A nanobody against a YhcH/YjgK/YiaL family protein

The site on this YhcH/YjgK/YiaL family protein from Bacteroidota posed a problem of mixed chemistry. Hydrophobic side chains lay among glutamates, mostly on loops, so a binder had to cover greasy surface without burying charges that had no partner. All structures and outcomes here are computed predictions, with binding judged by a model's score for the interface.

The target sequence was MILDSLRGFERYLNLHSKFEKVFSYIIKHNLHEMEPGEYPVVGKDIYFTIWEGEGKGIEIPKLEVHDTYIDIHILLEGSETIGIRDRSRCDGENISYDPEKDIAFLEEMPENFVSLAPDNLAVIFPHDAHAPLIGEGKIKKAVFKVKM

The starting nanobody was EVQLVESGGGLVQAGGSLRLFCAASGFTFSEYVMAWLRQAPGKRREWVAYIKQDESTKYADSVRDRFTISRDNAKNTVSLQMNSLKPEDTAIYFCAAIETEKNSEGRIIVLKMHWGQGTQVTVSS

A model of the two together, with the target as the first chain:
């Protein structure tokens, strides 16, 4: 995973062919003013959601993994903690993967926690099991989905 | 250096009561959120209850009104009183300590979570 500022994402554009398009979109649009919903950037290859809601408090959600898409979580308002565990340390035999939603849930607990402030981001690859939305209070965030 | 040691587990008949204890060391206990989780055989680990630094509490719906979490900051212990036990309460129960801080807006940030080895609770029908 990568943890950095929104401005710092430019350092990683050579890691994936689609990251330049994500960065270009972010600098051209004001994500902070967008309404909750799902937004295309390049068909189904790159899209994102704007989400507003309450954090899950101190209850740690189940770890989730994605096979097809890289997540880029961008905190817009509030604070969020994300639990993290490397997928190689998870039991792969009991995964019930939903290919329509590109998601599976894991029973292991997080090994590490990372905290996002407004305009921080986390790049979460398919090998990063993550538990999002930890913390109290209102959260506004964008989650970009970038097809591998 | 953070240590959490659960105790008080055992076998109890349905409808009975049991009290779990967790002894904590290696951190400033009063500054942590304390919690209980459980994992039943073949099931996913779930939150049972937590108690914040100000002693406010939250419970899973399945245990509300039957279980009571409490803390003793002088003894560095958290406990779980379990009443009206059901066979579905059979699980390994884990104590957890959650390191938090507040940001400049007063919102709680989770920094780290520690948990113990667990204690077995078995409720016979």
């Amino acid at each position: 995973m990568i943890l950095d500022s929104l401005r710092g994402f430019e350092r990683y554009l050579n890691l994936h062919s689609k990251f330049e398009k994500v960065f270009s979109y972010i600098i051209k649009h004001n994500l902070h003013e967008m309404e909750p919903g799902e937004y295309p950037v390049v068909g189904k290859d790159i899209y994102f959601t704007i989400w507003e809601g309450e954090g899950k408090g101190i209850e740690i959600p189940k770890l989730e993994v994605h096979d097809t898409y890289i997540d880029i979580h961008i905190l817009l308002e509030g604070s969020e903690t994300i639990g993290i565990r490397d997928r190689s340390r998870c039991d792969g035999e009991n995964i019930s993967y939903d290919p329509e939603k590109d998601i599976a849930f894991l029973e292991e607990m997080p090994e590490n926690f990372v905290s996002l402030a407004p305009d921080n981001l986390a790049v979460i690859f398919p090998h990063d099991a993550h538990a999002p939305l930890i913390g109290e209070g209102k959260i506004k965030k964008a989650v970009f989905k970038v097809k591998m | 250096e953070v240590q959490l040691v659960e105790s008080g587990g055992g076998l109890v008949q349905a409808g009975g009561s049991l009290r779990l204890f967790c002894a904590a060391s290696g951190f400033t206990f009063s500054e942590y959120v304390m919690a209980w989780l459980r994992q039943a055989p073949g099931k996913r680990r779930e939150w049972v209850a937590y108690i914040k630094q100000d002693e406010s509490t939250k419970y899973a719906d399945s245990v509300r009104d039957r279980f009571t979490i409490s803390r003793d900051n002088a003894k560095n212990t958290v406990s779980l009183q379990m009443n009206s036990l059901k066979p579905e309460d059979t699980a390994i129960y884990f104590c957890a300590a959650i390191e938090t801080e507040k940001n400049s807006e007063g919102r709680i940030i989770v920094l780290k979570m520690h948990w113990g080895q667990g204690t077995q609770v078995t409720v016979s029908s």

Numbering is sequential along each chain, not by an antibody scheme. The binder's CDR1 and CDR2 met target Ile58, its framework reached target Ile60, Glu107 and Met109, and CDR3 stretched from target Glu136 to Phe113. Every mutation below was in the binder, and each mutant was built on and compared with the best design so far.

The first mutant changed Arg107 to Thr and Lys112 to Pro in CDR3. The arginine had lain against target Gly78 and Gly137 and hydrogen-bonded to the Lys138 backbone, while the lysine grazed target Phe113. It scored below the start. No reliable pose emerged, perhaps because proline restricted the loop.

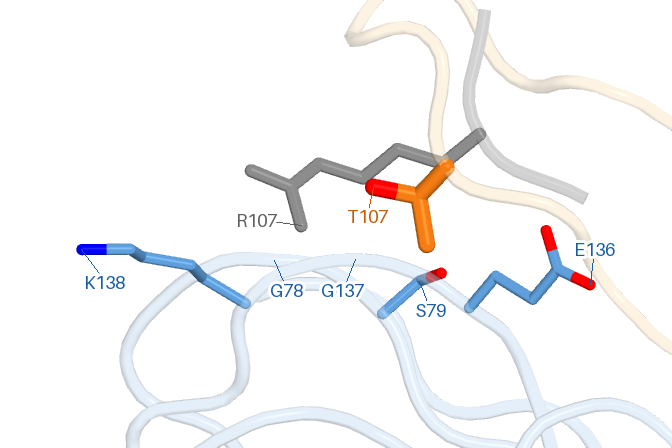
Arg107 to Thr near target Gly78, Gly137 and Lys138, with the old side chain gray, the new one orange and target residues blue. Each close-up shows one of several predicted models, with close polar atoms joined by dashes; the discussion ignores those that don't recur across predictions.

Next came Val33 to Trp, Ile108 to His and Met113 to Leu. Val33 had touched target Ile58, Ile108 target Glu136, and Met113 the target's hydrophobic patch of Ile60, Met109 and Phe113. The combination was predicted to be harmful. Its placement was uncertain, though tryptophan may have crowded target Ile58.

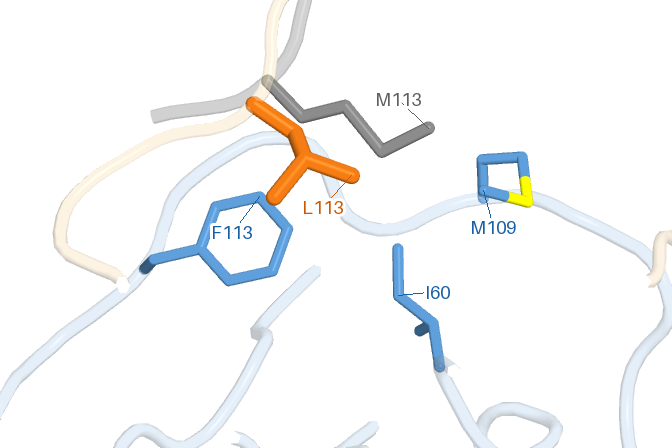
Met113 to Leu beside target Ile60, Met109 and Phe113.

Lys52 to Arg altered a CDR2 salt bridge to target Glu136, and came with Lys58 to Asn and Asn103 to Tyr, at positions that brushed target Glu59 and Ser79. This mutant was inferior by the score, and left no dependable contacts to explain why.

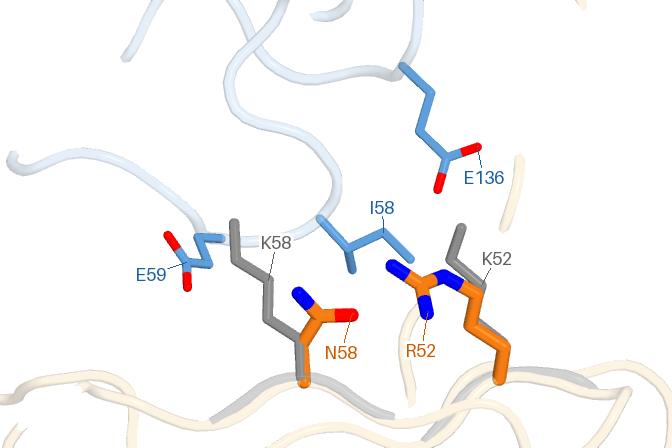
Lys52 to Arg and Lys58 to Asn, overlaid on the earlier pose, with target Ile58, Glu59 and Glu136.

Tyr50 to Phe removed a hydroxyl from the CDR2 ring resting on target Ile58 and Glu59, while Ile108 to Tyr enlarged the residue against target Glu136. The pair was expected to hurt. The binder could not be placed confidently, so neither mutation could be singled out.

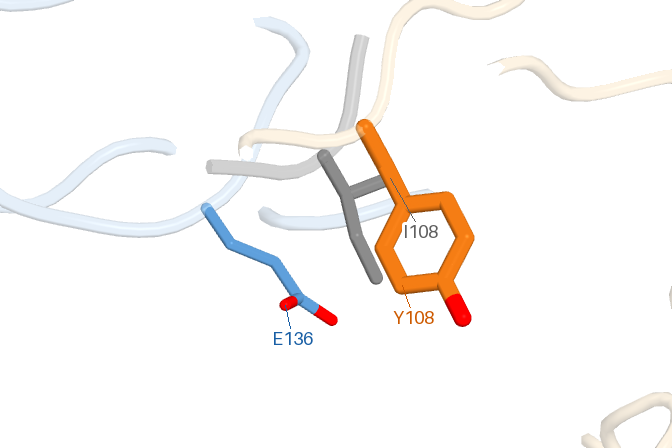
Ile108 to Tyr beside target Glu136.

Arg107 to Asn and Ile108 to Leu changed the neighbors that had contacted the target's Glu136 to Lys138 stretch. This mutant scored above the start and became the best design so far. Asn107 traded the arginine's contacts for packing on target Glu136, and Leu108 added backbone hydrogen bonds to that glutamate, including a main-chain pairing. The new side chains probably let the CDR3 backbone settle against the target loop.

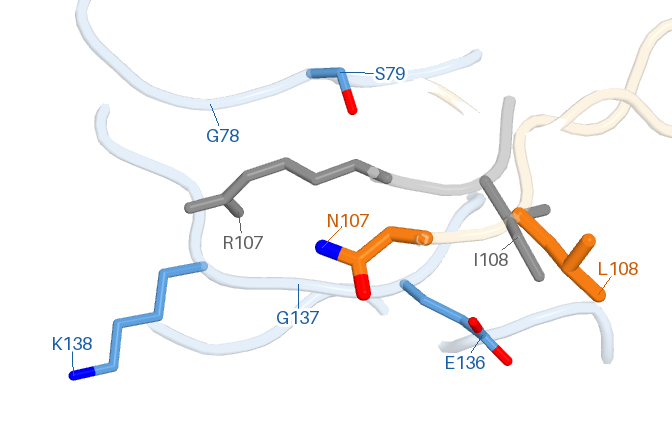
Arg107 to Asn and Ile108 to Leu along target Glu136, Gly137 and Lys138.

On that background, Tyr50 to Phe was paired with Ile109 to Gln. The tyrosine had covered target Ile58 and Glu59, and the isoleucine had skimmed target Ser79, Thr81 and Ser115. By the score, the result was inferior. Gln109 met target Ser79 and hydrogen-bonded to the Glu136 backbone, while Phe50 kept only target Ile58. The new bond may not have repaid the cost of desolvating an amide.

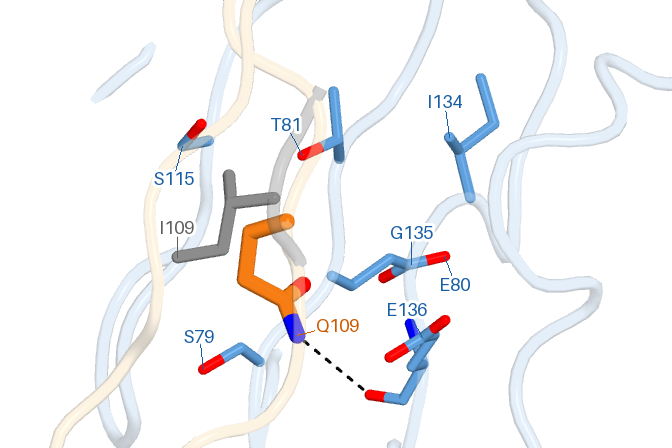
Ile109 to Gln among target Ser79, Thr81, Ser115 and Glu136.

Another mutant combined Tyr50 to Asp, Asn107 to Lys and Val110 to Pro. Tyr50 had touched target Ile58 and Glu59, and Asn107 target Glu136; Val110 had sat among target Ile58, Phe113 and Ile134, its backbone bonded to Thr81. The set was predicted to be harmless but no improvement, and was not kept. Proline lost that bond yet preserved the hydrophobic packing, which may have mattered more. Salt bridges from binder Lys52 and Lys58 disappeared, possibly offset by a new one from binder Arg45 to target Glu107.

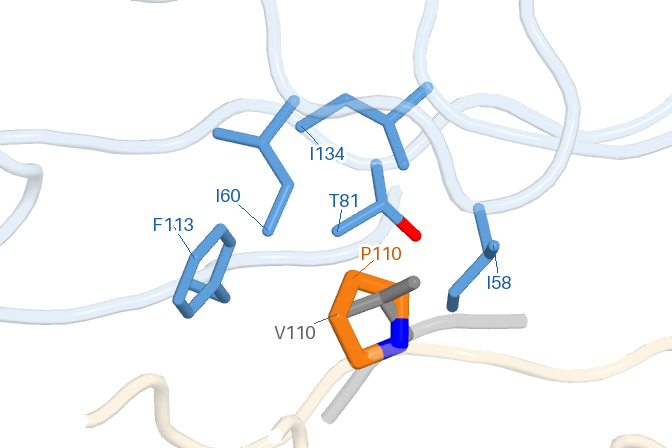
Val110 to Pro among target Ile58, Thr81, Phe113 and Ile134.

Leu108 to Lys and Ile109 to Arg replaced the residue bonded to target Glu136 and its neighbor lying loosely by target Ser79. They scored far below the best design so far, with no credible pose. Positive charge might seem to suit a glutamate, but these long side chains may have disrupted the backbone pairing.

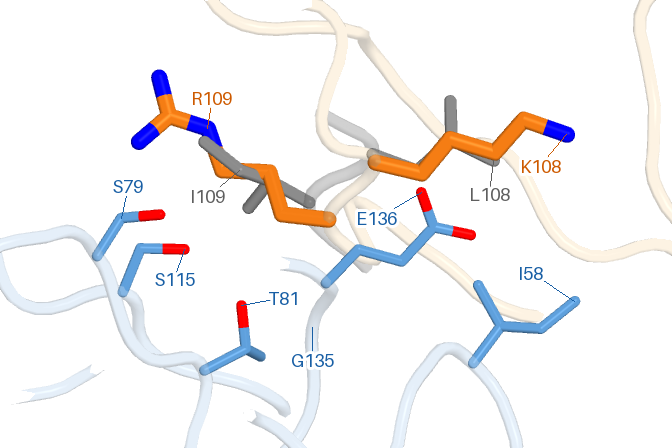
Leu108 to Lys and Ile109 to Arg near target Ser79, Thr81 and Glu136.

Lys52 to His, Leu111 to Gln and Lys112 to Met changed the salt-bridge partner of target Glu136 and two residues at the fringe of target Phe113. Together they were expected to hurt badly, and the pose was unresolved. Losing the bridge seemed an incomplete explanation, since an earlier mutant had tolerated that.

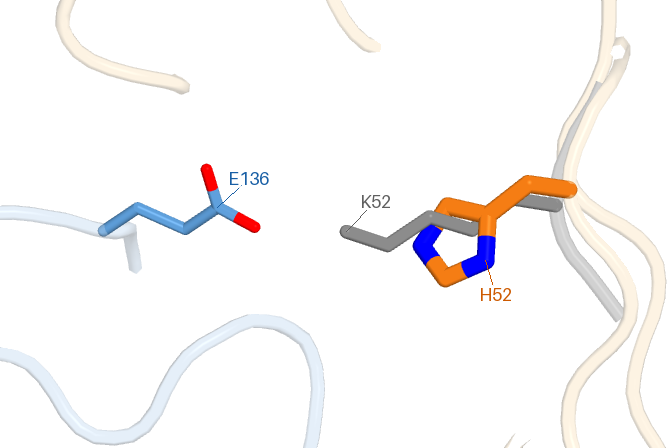
Lys52 to His beside target Glu136.

Lys58 to Asp reversed a charge paired with target Glu59, and Ile109 to Ala trimmed a light contact with target Ser79, Thr81 and Ser115. The mutant scored below the best design so far. Neither new residue held a steady contact, and the aspartate was plausibly repelled by the glutamate.

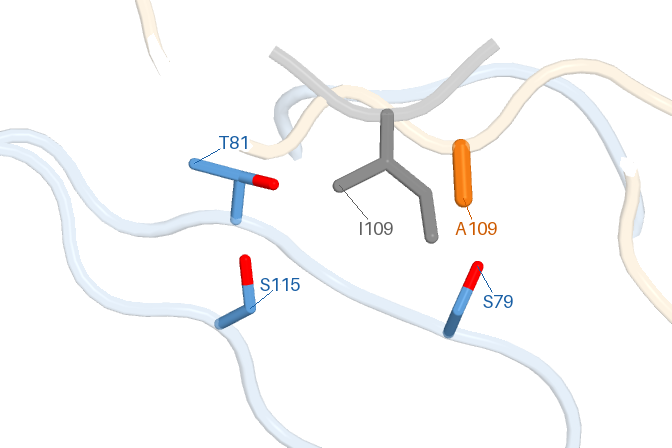
Ile109 to Ala near target Ser79, Thr81 and Ser115.

Leu108 to Arg, at the contact with target Glu136, was then tried with Leu111 to Phe, at the edge of target Phe113. This was predicted to be very harmful. No trustworthy complex formed, again casting suspicion on a long cation at binder position 108, though neither case isolated it.

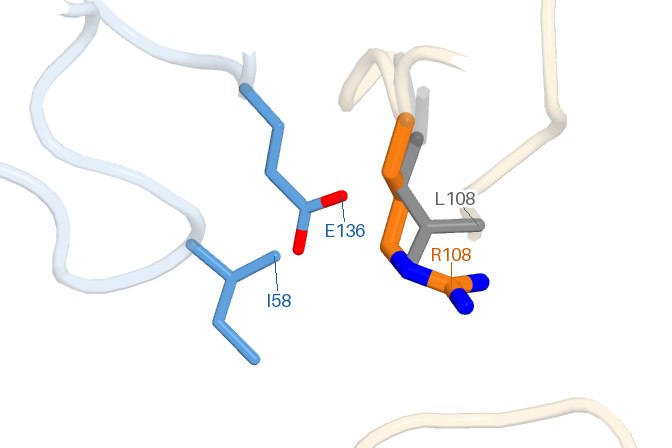
Leu108 to Arg with target Ile58 and Glu136.

Val110 to Gln changed the residue nestled among target Ile58, Phe113 and Ile134, and Lys112 to Met one that just reached target Phe113. The mutant was far inferior by the score. Its pose was uncertain, but a polar amide would probably suit that greasy hollow poorly.

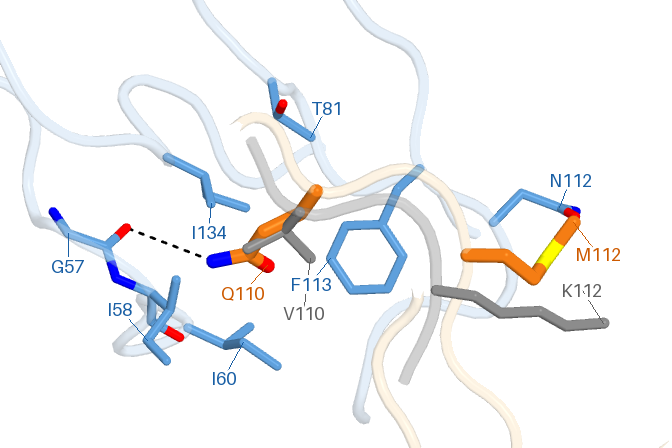
Val110 to Gln and Lys112 to Met near target Ile58, Phe113 and Ile134.

Leu111 to Asn and Met113 to Ala followed. The leucine had grazed target Phe113, and the methionine had leaned on target Met109 and Phe113. Predicted to be helpful, both were carried forward. Asn111 stayed peripheral and Ala113 retained target Phe113, while framework Gln39 and Trp47 gained hydrogen bonds to target Glu107 and the Ile60 backbone, respectively. Binder Leu108 lost a hydrogen bond but kept its main-chain pairing. The smaller alanine may have let the framework approach more closely.

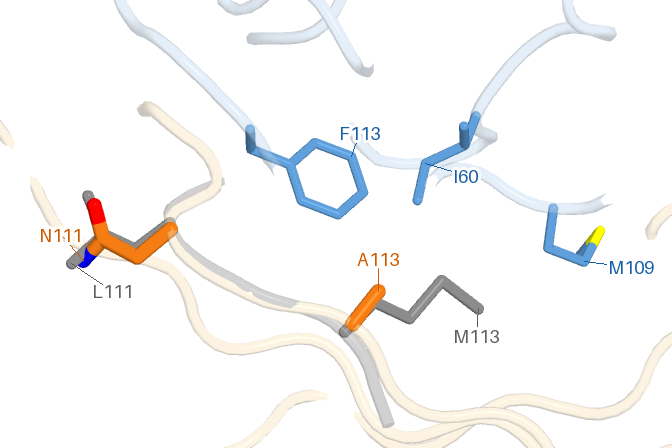
Met113 to Ala and Leu111 to Asn beside target Ile60, Met109 and Phe113.

Tyr50 to Ile, Val110 to His and Lys112 to Trp came together. The old residues had met target Ile58 and Glu59, target Thr81, Phe113 and Ile134, and the rim of target Phe113, respectively. The mutant scored far below the best design so far and had no reliable placement. Like glutamine, histidine was probably too large and polar for binder position 110.

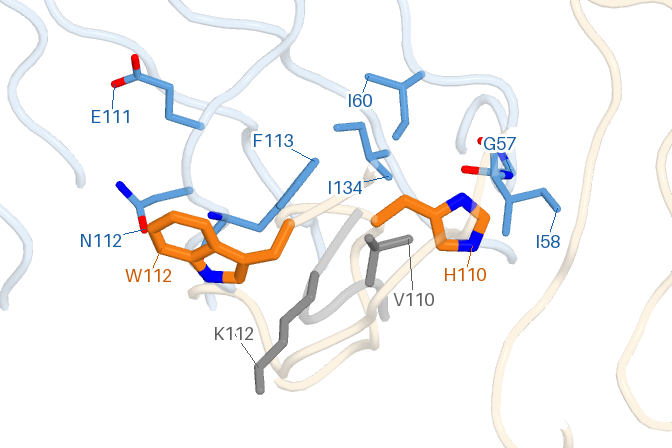
Val110 to His and Lys112 to Trp, overlaid on the earlier pose, with target Ile58, Phe113 and Ile134.

Leu108 to His changed the main-chain partner of target Glu136, while Asn111 to Leu and Lys112 to Gly changed glancing contacts with target Phe113. This mutant was superior by the score, and all three mutations were kept. His108 held the pairing, regained the other backbone bond to target Glu136 and reached target Ile58. Binder Lys52 also met that isoleucine, and the Arg45 backbone bonded to target Glu107, although binder Val110 left target Phe113. Histidine may have bridged two target loops, or glycine eased the CDR3 conformation. The same histidine had appeared in an earlier losing mutant, so context seemed to matter.

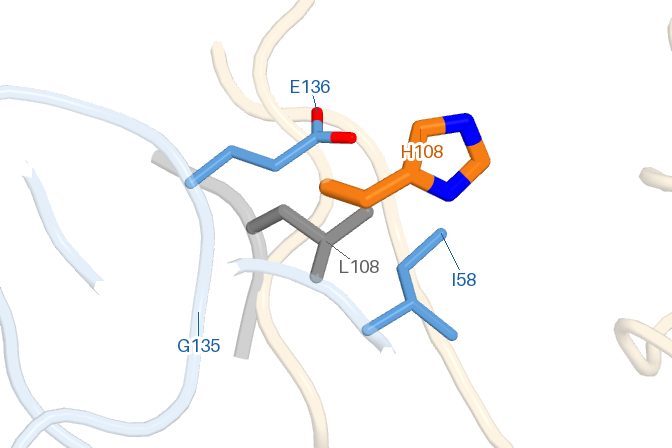
Leu108 to His with target Ile58, Gly135 and Glu136.

Ile98 to Met and Ala113 to Phe altered CDR3 residues resting on target Ile58 and Phe113, respectively. They were expected to hurt greatly. Met98 kept its contact and the binder's new phenylalanine covered target Ile60, Met109 and Phe113, but binder His108 lost target Ile58 and binder Trp115 lost target Ile60. The ring may have wedged its neighbors away, although binder Val110 gained packing and the contacts did not explain so large a drop.

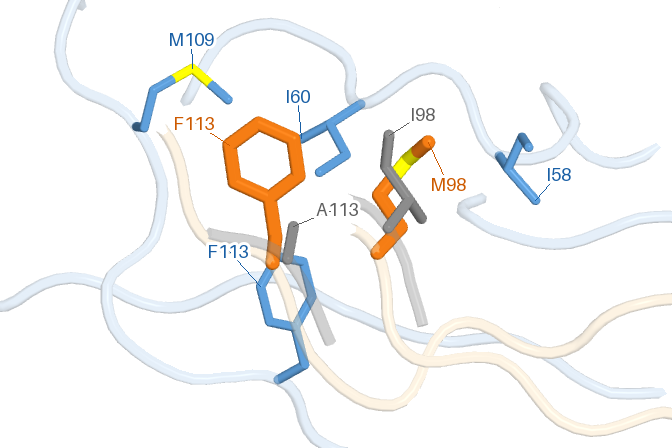
Ala113 to Phe and Ile98 to Met among target Ile58, Ile60, Met109 and Phe113.

The best design overall carried Arg107 to Asn, Ile108 to His, Lys112 to Gly and Met113 to Ala. It scored far above the start, with a confidently predicted interface.

Its sequence was EVQLVESGGGLVQAGGSLRLFCAASGFTFSEYVMAWLRQAPGKRREWVAYIKQDESTKYADSVRDRFTISRDNAKNTVSLQMNSLKPEDTAIYFCAAIETEKNSEGNHIVLGAHWGQGTQVTVSS

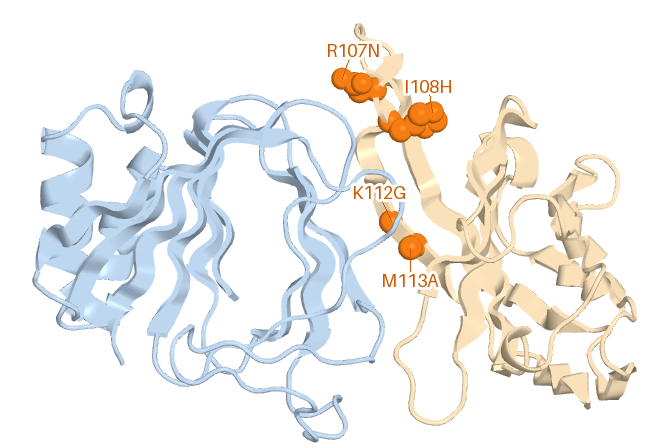
The whole final complex, with the target pale blue, the binder pale orange and side chains that differ from the start as orange spheres.

For this target, the predictions favored a CDR3 backbone paired with target Glu136, supported by Asn107 and by His or Leu at binder position 108. They also favored a compact nonpolar residue at binder position 110 against target Ile134, and a small one at 113 against target Phe113. Around these, binder Val33, Tyr50 and Ile98 covered target Ile58, binder Trp47 and Trp115 covered target Ile60, and binder Arg45, Lys52 and Lys58 met target glutamates. Since mutations always came in groups, the cautions are inferences, but the predictions disfavored long cations at binder position 108, larger polar residues at 110, aromatic bulk at 113 and an acid at 58.